# Designing an antibody Fv against a MoaD/ThiS family protein

The target is a MoaD/ThiS family protein from Tissierellia.

Target sequence: MIIKISKVFLYNSDLKGVIELEIKDNTTVNDVIKLLSLDNTDYAMFFINDKIAGKSDMLKNEDTLTILPICDGG

Starting design: VH: EVQLVESGGGLVKPGGSLKLSCAASGFDFDYFKMSWVRQSPEKRLEWVATIGQSGRKKYYPDSVKGRFTISRDNAKNTLYLQMSSLRSDDTAIYYCTRNHIGSNRFKYWGQGTILTVSS VL: DIVVTQSPKFMSTSAGDRVSITCKARQDIDDDLNWYQQKPGQSPKLLIYRASNRYTGVPDRFTGSGSGTDFTLTISSVQSEDVADYFCQQDYTKLVTFGAGTKLELK

The predicted pose of the binder on its target:
């Protein structure tokens, strides 16, 4: 799968903003967050193939996960 | 603690075959790409194989392509390297490595196992 | 294959000196260059990733710099424990390549 991560969540991270990862069956968005050690995702929006998603949603190896900051005006 | 322990090295004649193993512990093995890197007697490092998390995707340099096969058993947390048609220039220390997540750099290395190919 | 050319092959220096090791890629590899240290009788250890980022526990005297094709590892004040072989490595592609190595010795 492809993971696209806003630079906001990569502060002091050794990750690039676009990475490729293989996942096992029943992997969730939250499992990927933990695997990548992303600590500041309380203010994140998640998209699976350009559709809004939550942390408990399941991923497939053909999916693209996009992680963006919440843009609520403040 | 991440640990990688190689085994199966030895002395082999040219044209021979040998299978290396690497026992992995201290991490969720099936979330990481794994690789083999060898070091010649002249201390040169050469990457020789990478395998994807599921074991389906495999990558080799031209120097070993067609002679070496990387594989993994995720149920046993074990990485393998099957080597055939061995040549004297395959003589090296073979390291098991874990690719860092999302990259092809090698954060964790085993102690290595020695392959000697000699007449 | 992306050839990376490392120099010098050997370096003999005094404790406290500043030293630099260079790595040149045949093509633009962005910042996808890593540096490894290998002390005698040990496996290689990651020092610097993505050109300039020190791995955890690496002393501040180790500095990586460069991007594109030209990269440098600098040791600002060489210590006795820095006696080792040093290797650059590109991971811009899946076909990983290493430099030939630099042996650092103290006089």
């Amino acid at each position: 799968m492809i993971i696209k991560i806003s630079k906001v969540f990569l502060y002091n991270s050794d990750l690039k903003g676009v990475i490729e990862l293989e996942i096992k069956d029943n992997t969730t968005v939250n499992d990927v967050i933990k695997l990548l050690s992303l600590d500041n995702t309380d203010y994140a929006m998640f998209f699976i193939n350009d559709k809004i998603a939550g942390k408990s949603d399941m991923l497939k190896n053909e999916d693209t996960l996009t992680i963006l900051p919440i843009c609520d005006g403040g | 603690e991440v640990q990688l322990v190689e085994s199966g090295g030895g002395l082999v004649k040219p044209g021979g075959s040998l299978k290396l193993s690497c026992a992995a512990s201290g991490f969720d093995f099936d979330y990481f790409k794994m690789s083999w890197v060898r070091q010649s007697p002249e201390k040169r490092l050469e990457w020789v194989a990478t395998i994807g998390q599921s074991g389906r995707k495999k990558y080799y340099p031209d120097s070993v392509k067609g002679r070496f096969t990387i594989s993994r058993d995720n149920a046993k947390n074990t990485l393998y390297l099957q080597m055939s048609s061995l040549r004297s220039d395959d003589t090296a220390i073979y390291y098991c490595t874990r690719n860092h997540i999302g990259s092809n750099r090698f954060k964790y290395w085993g102690q290595g196992t020695i392959l000697t190919v000699s007449s | 294959d992306i050839v990376v050319t490392q120099s010098p092959k050997f370096m003999s220096t005094s404790a406290g000196d500043r030293v630099s090791i260079t790595c040149k890629a045949r093509q633009d590899i962005d910042d996808d260059l890593n540096w490894y240290q290998q002390k005698p009788g040990q496996s290689p250890k990651l020092l610097i990733y993505r050109a300039s980022n020190r791995y955890t526990g690496v002393p501040d005297r180790f500095t990586g710099s460069g991007s594109g094709t030209d990269f440098t590892l600098t040791i600002s004040s060489v210590q006795s424990e820095d006696v080792a072989d040093y290797f650059c490595q590109q991971d811009y592609t899946k076909l990983v390549t290493f430099g030939a190595g630099t042996k650092l010795e103290l006089k």

All structures and binding effects described here are computed, with none measured in the laboratory.

## The heavy-chain loops

Step 1. H: and L: mark the binder's heavy and light chains, each numbered sequentially, and target residues have no prefix. H:Y31 in CDR-H1 packs against K24 and L35 and hydrogen-bonds to T27, while H:G102 in CDR-H3 only grazes I19 and E20. What do H:Y31Q and H:G102V do together?

Result: The modelled interaction is about the same, so the starting sequence remains the working design. The glutamine touches only L35, and the valine packs against I19. A salt bridge forms between L:K94 and E20, while one between H:D28 and K24 is lost. Gains and losses may cancel.

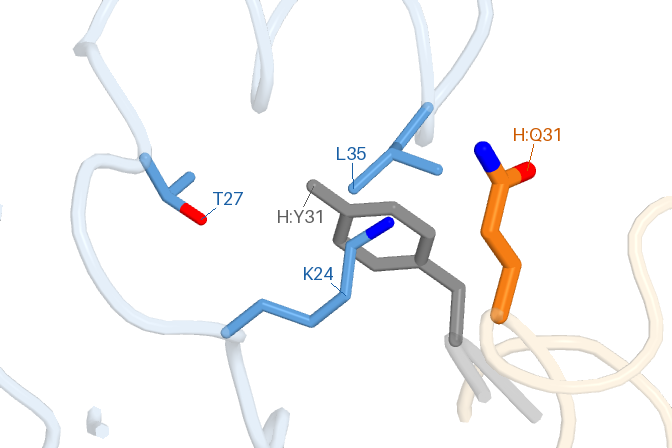
H:Y31Q near K24, T27 and L35, with the old side chain gray, the new one orange and target residues blue. Dashes in these pictures mark polar contacts in a single prediction; the description keeps to bonds found in a majority of the models.

Step 2. H:H100 in CDR-H3 rests against D14 and hydrogen-bonds to it. How does the smaller asparagine of H:H100N compare?

Result: The modelled interaction hardly changes, and the histidine stays. Asparagine keeps the hydrogen bond but not the packing, and H:I101 loses touch with L21. A compact polar partner for D14 seems sufficient.

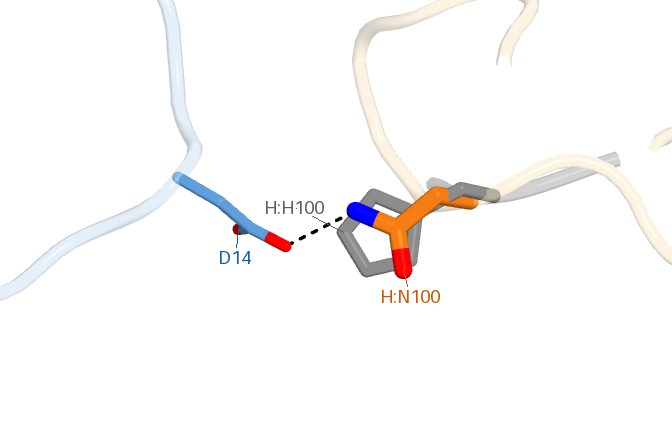
H:H100N beside D14.

Step 3. What if that same histidine, the partner of D14, becomes tyrosine through H:H100Y?

Result: The modelled interaction gets weaker, and the replacement is dropped. The complex cannot be placed reliably, so the new contacts are unknown. Tyrosine may be too long for a site that accepts histidine and asparagine.

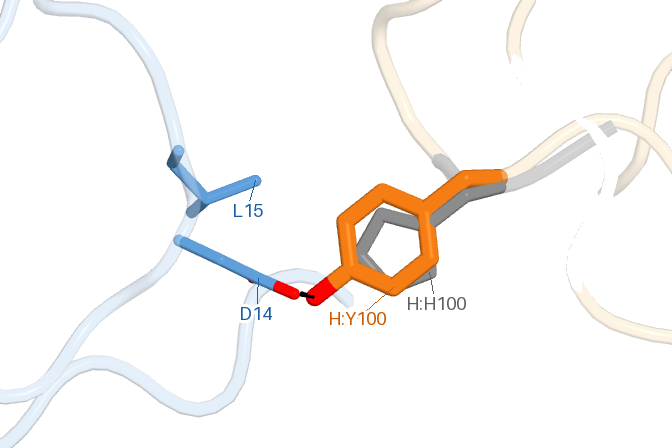
H:H100Y near D14 and L15.

Step 4. H:S54 in CDR-H2 hydrogen-bonds to E22. What follows from H:S54H?

Result: The modelled interaction holds level, so serine remains. Histidine packs along E22, I23 and K24, bonds to E22 through its own backbone and also bonds to the backbone of K24. There is apparently room for a ring, but extra contacts do not guarantee a gain.

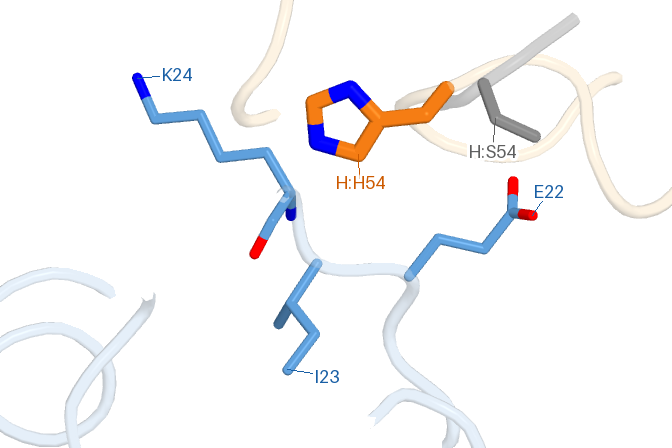
H:S54H alongside E22, I23 and K24.

Step 5. H:Y31 lies against K24 and L35 and bonds to T27. What happens when H:Y31F removes its hydroxyl?

Result: A weaker modelled interaction rules this replacement out. No dependable binding arrangement emerges. The hydroxyl's bond to T27 may help to seat the tyrosine, and phenylalanine offers nothing in its place.

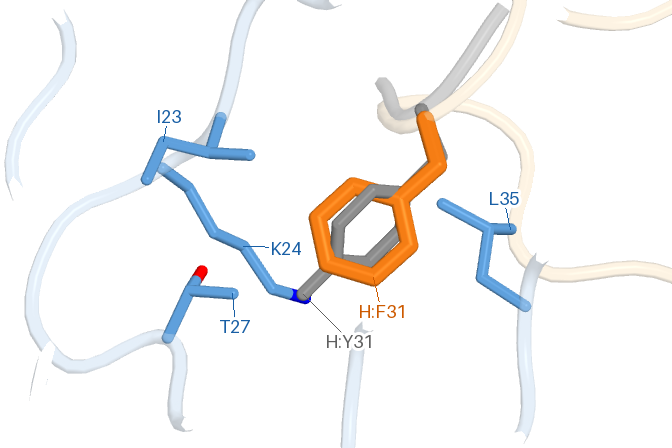
H:Y31F near I23, K24, T27 and L35.

Step 6. How does the same site, by K24, T27 and L35, respond to the larger ring system of H:Y31W?

Result: The modelled interaction gets stronger, and H:W31 enters the working design. Tryptophan packs against I23, K24, T27 and L35, and L:K94 gains a salt bridge with E20. Broader coverage of nonpolar surface probably outweighs the lost hydrogen bond.

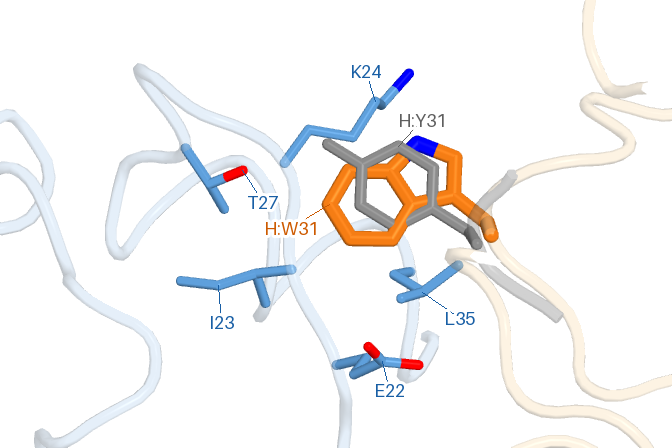
H:Y31W among E22, I23, K24, T27 and L35.

Step 7. H:G102 now makes only marginal contact with I19. What is the effect of H:G102R?

Result: The modelled interaction becomes much weaker, and glycine is retained. The predicted placement is too uncertain to read contacts from. Since valine was accommodated in step 1, the likely trouble is arginine's length and charge beside a hydrophobic residue.

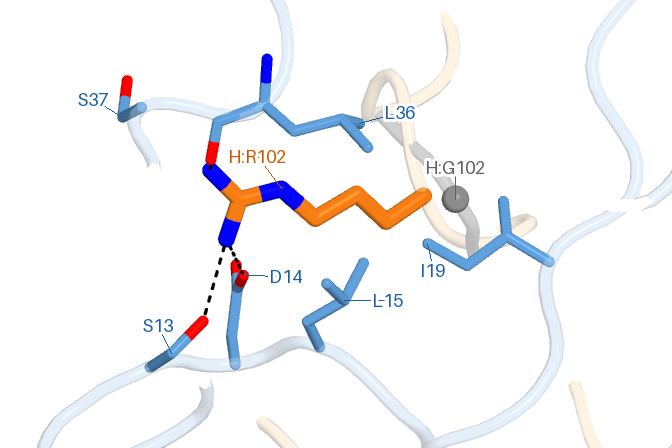
H:G102R near S13, D14, L15, I19, L36 and S37.

## Charged partners of D14, E20 and K24

Step 8. H:R105 in CDR-H3 forms a salt bridge with D14 and bonds to its backbone, while L:K94 in CDR-L3 pairs with E20. What comes of combining H:R105E and L:K94Y?

Result: The pair makes the modelled interaction weaker and is discarded. The glutamate scarcely reaches D14, and the tyrosine has no lasting target contact. H:K107 picks up a salt bridge with D14 and H:H100 bonds to its backbone, apparently without compensating. Removing positive partners from two acidic residues is the likely cost, though the shares cannot be separated.

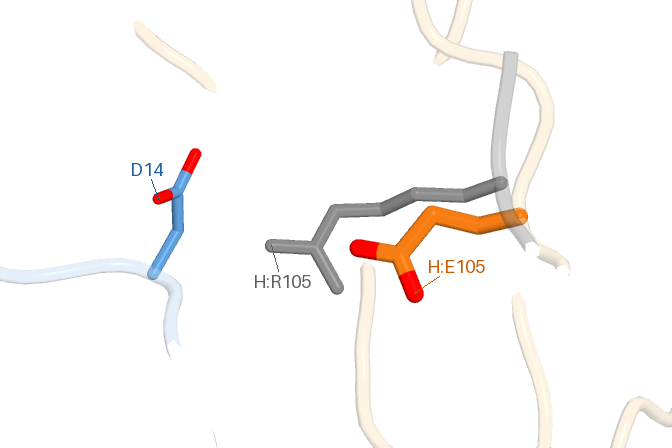
H:R105E beside D14.

Step 9. H:D30 in CDR-H1 packs against K24 and forms a salt bridge with it. How does the uncharged ring of H:D30F fare?

Result: The modelled interaction grows stronger, so H:F30 joins H:W31 in the working design. The ring lies along E22, I23 and K24, and H:R56 gains a salt bridge with E22. Even charged residues have nonpolar stems, and covering this stretch appears to be worth more than the original charge pair.

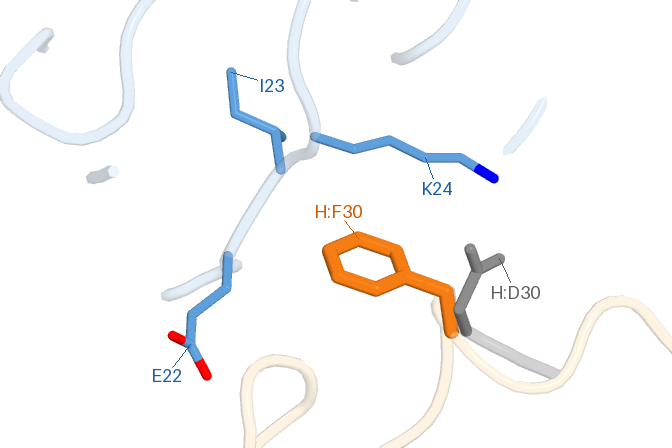
H:D30F against E22, I23 and K24.

Step 10. With H:F30 covering E22, I23 and K24, what does H:F30K do?

Result: The modelled interaction is far weaker, and phenylalanine stays. No trustworthy arrangement of the complex is found. Lysine plausibly gives up the ring's packing while bringing a positive charge close to K24, which both aspartate and phenylalanine avoid.

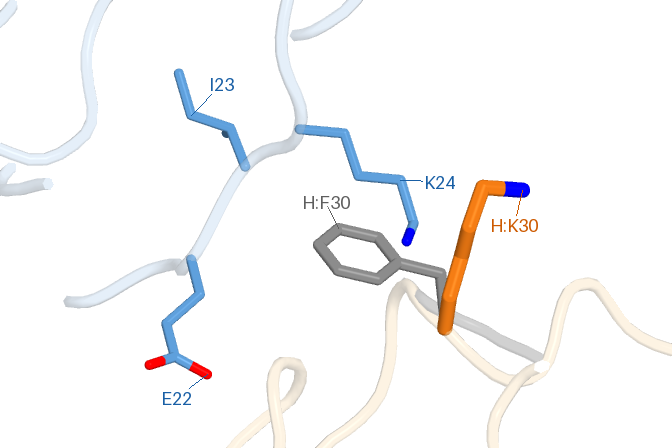
H:F30K near E22, I23 and K24.

## Around the E20 to K24 stretch and the D14 loop

Step 11. H:S54 bonds to E22 through both its side chain and its backbone. What does H:S54Y change?

Result: The modelled interaction is essentially unchanged, and the working design keeps serine. Tyrosine packs against E22 and I23 and bonds to the backbone of I23. The serine's bonds and the salt bridge from H:R56 to E22 disappear, which suggests an even trade.

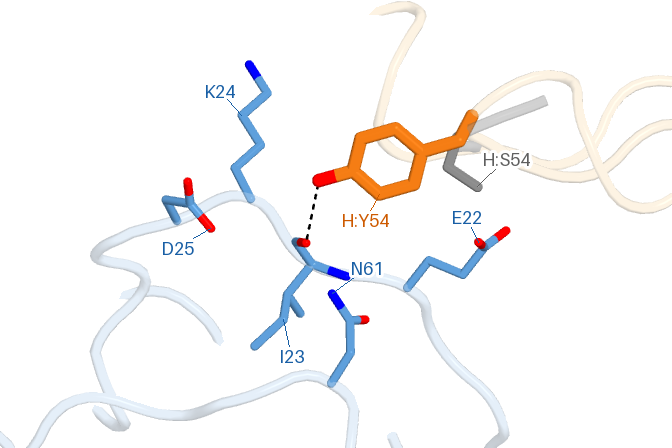
H:S54Y near E22, I23, K24, D25 and N61.

Step 12. H:W31 packs against I23, K24 and L35, and L:K94 pairs with E20. What happens with H:W31F plus L:K94Y?

Result: Together they leave the modelled interaction weaker, and neither is kept. Phenylalanine touches the same residues as tryptophan, while the tyrosine finds no stable partner. H:F32 gains contact with L35, and H:I101 loses L21. The smaller ring, the missing salt bridge or both could be responsible.

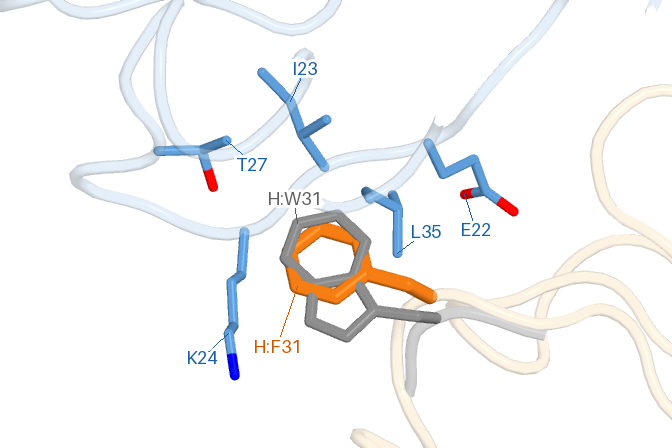
H:W31F among E22, I23, K24, T27 and L35.

Step 13. H:S54 is still hydrogen-bonded to E22. What is the outcome of H:S54E?

Result: The modelled interaction gets weaker, so serine stays. Glutamate keeps the backbone bond, packs against E22 and adds a hydrogen bond to N61, but its negative charge sits close to that of E22. Repulsion is the likely cause. The H:R56 salt bridge also goes, but it did so in step 11 with no net penalty.

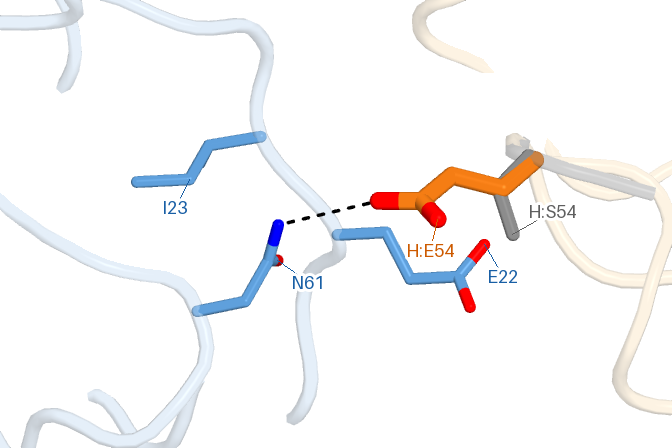
H:S54E near E22, I23 and N61.

Step 14. The framework residue L:Y49 packs against D14. How does L:Y49K affect the design?

Result: There is no appreciable change in the modelled interaction, and the lysine is not adopted. It packs against D14 and adds a salt bridge, while H:R56 loses E22 and H:I101 loses L21. Those losses may offset the gain, or another positive charge may add little where H:R105 already serves.

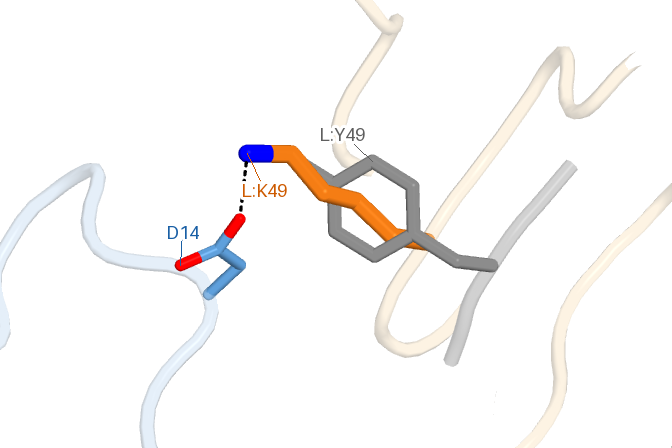
L:Y49K beside D14.

Step 15. H:S54 bonds to E22, and L:Y49 rests against D14. What do H:S54Y and L:Y49S do in combination?

Result: The modelled interaction becomes stronger, and both replacements enter the working design. H:Y54 makes the same contacts as in step 11. L:S49 touches and hydrogen-bonds to D14, as does L:Y55, and L:R50 now packs there too. Salt bridges from H:R56 to E22 and H:K57 to E20 are lost, along with the packing of H:H100 against D14.

The small serine may let its neighbours close around D14. Because H:S54Y alone made no difference, L:Y49S seems necessary for the gain, but whether it would suffice alone is untested.

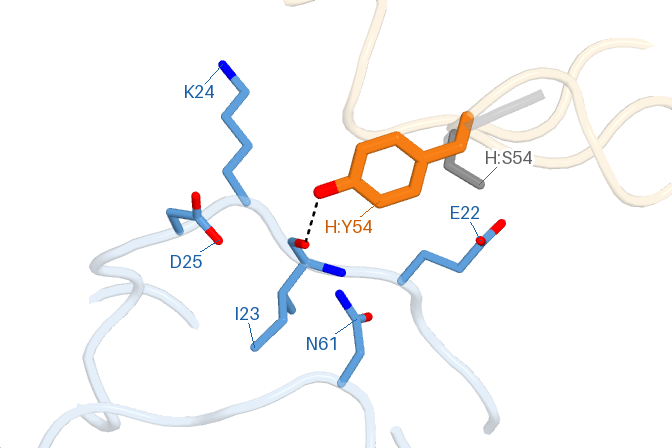
H:S54Y near E22, I23, K24, D25 and N61.

Step 16. H:Y54 packs against E22 and I23 and bonds to the I23 backbone, while H:R105 holds D14 by packing, a salt bridge and a hydrogen bond. What follows from H:Y54M with H:R105G?

Result: A much weaker modelled interaction means both are rejected. Methionine contacts only E22, and glycine has no persistent partner. L:S49 lets go of D14, and L:R50 stops packing against K16. New contacts from H:K57 to E20, H:H100 to D14 and L:R50 to S13 do not make up for this. Disruption around D14 is a plausible cause, though neither replacement is tested alone.

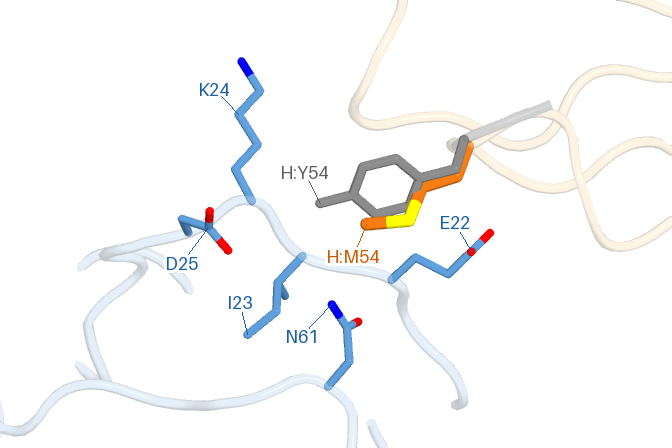
H:Y54M near E22, I23, K24, D25 and N61.

## CDR-H1 and CDR-L2

Step 17. H:W31 now packs against L21, I23, K24 and L35. What does H:W31F do by itself?

Result: The modelled interaction turns weaker, and tryptophan is retained. Phenylalanine keeps I23, K24 and L35 but misses L21, while H:Y54 gains a hydrogen bond to N61. The larger ring system probably fills this hydrophobic patch more completely.

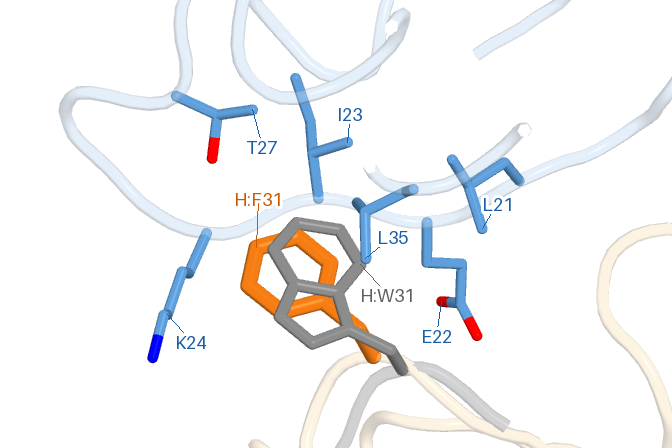
H:W31F among L21, E22, I23, K24, T27 and L35.

Step 18. H:F30 covers E22, I23 and K24, while L:R50 in CDR-L2 lies along D14, L15 and K16 and bonds to the L15 backbone. How do H:F30Y and L:R50S fare together?

Result: The modelled interaction gets far weaker, and the working design is left as it was. Tyrosine packs against and bonds to K24 alone, and serine makes no consistent contact. H:R105 loses its salt bridge with D14 and sits near the like-charged K16, and L:S49 loses its bond to D14. H:K57 regains E20, and H:H100 packs against D14 again. L:R50 may help to organize the contacts around D14, but the reduced packing at H:30 could also contribute.

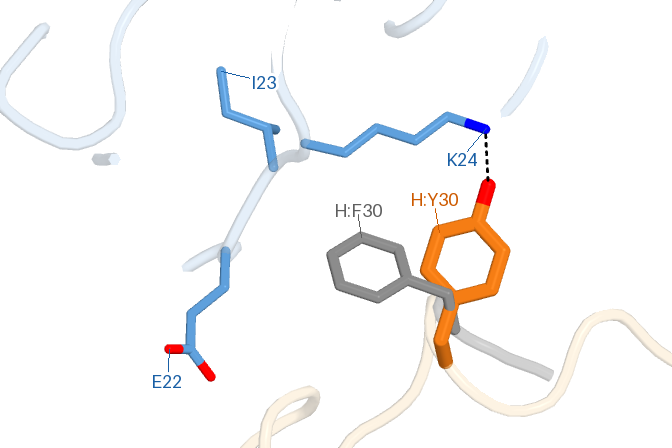
H:F30Y near E22, I23 and K24.

## What this target wants

The best design comes from step 15 and carries H:D30F, H:Y31W, H:S54Y and L:Y49S. Its modelled interaction is much stronger than that of the starting design, and its interface is predicted with confidence.

Final design: VH: EVQLVESGGGLVKPGGSLKLSCAASGFDFFWFKMSWVRQSPEKRLEWVATIGQYGRKKYYPDSVKGRFTISRDNAKNTLYLQMSSLRSDDTAIYYCTRNHIGSNRFKYWGQGTILTVSS VL: DIVVTQSPKFMSTSAGDRVSITCKARQDIDDDLNWYQQKPGQSPKLLISRASNRYTGVPDRFTGSGSGTDFTLTISSVQSEDVADYFCQQDYTKLVTFGAGTKLELK

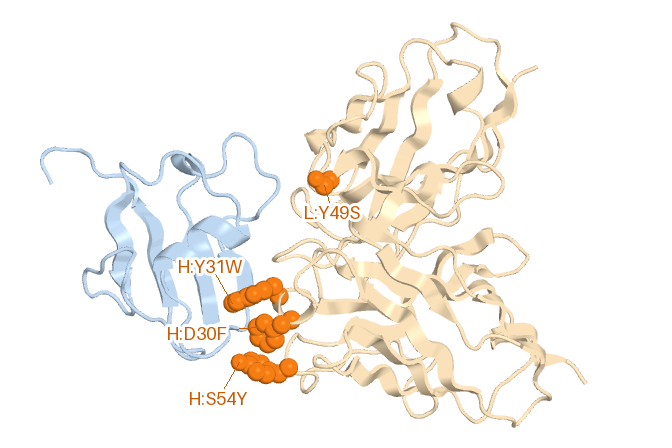
The whole final complex, with the target pale blue, the binder pale orange and side chains that differ from the start as orange spheres.

The predictions favor broad aromatic packing on one side of the site: tryptophan at H:31 against L21, I23, K24 and L35, and phenylalanine at H:30 along E22 to K24. H:54 accepts serine, histidine or tyrosine, with tyrosine helping only in a pair with L:S49. H:D28 pairs with K24, H:Q53 bonds to E22 and H:I101 packs against L35 and L36, although these positions were never varied.

Around D14 to K16, the predictions favor a polar network: histidine or asparagine at H:100, serine at L:49 beside L:Y55, and arginines at H:105 and L:50, with L:D32 pairing with K16. The evidence for both arginines comes from paired replacements, so their individual worth is less certain.

The predictions argue against lysine at H:30 near K24, glutamate at H:54 near E22, phenylalanine at H:31, tyrosine at H:100 and arginine at H:102.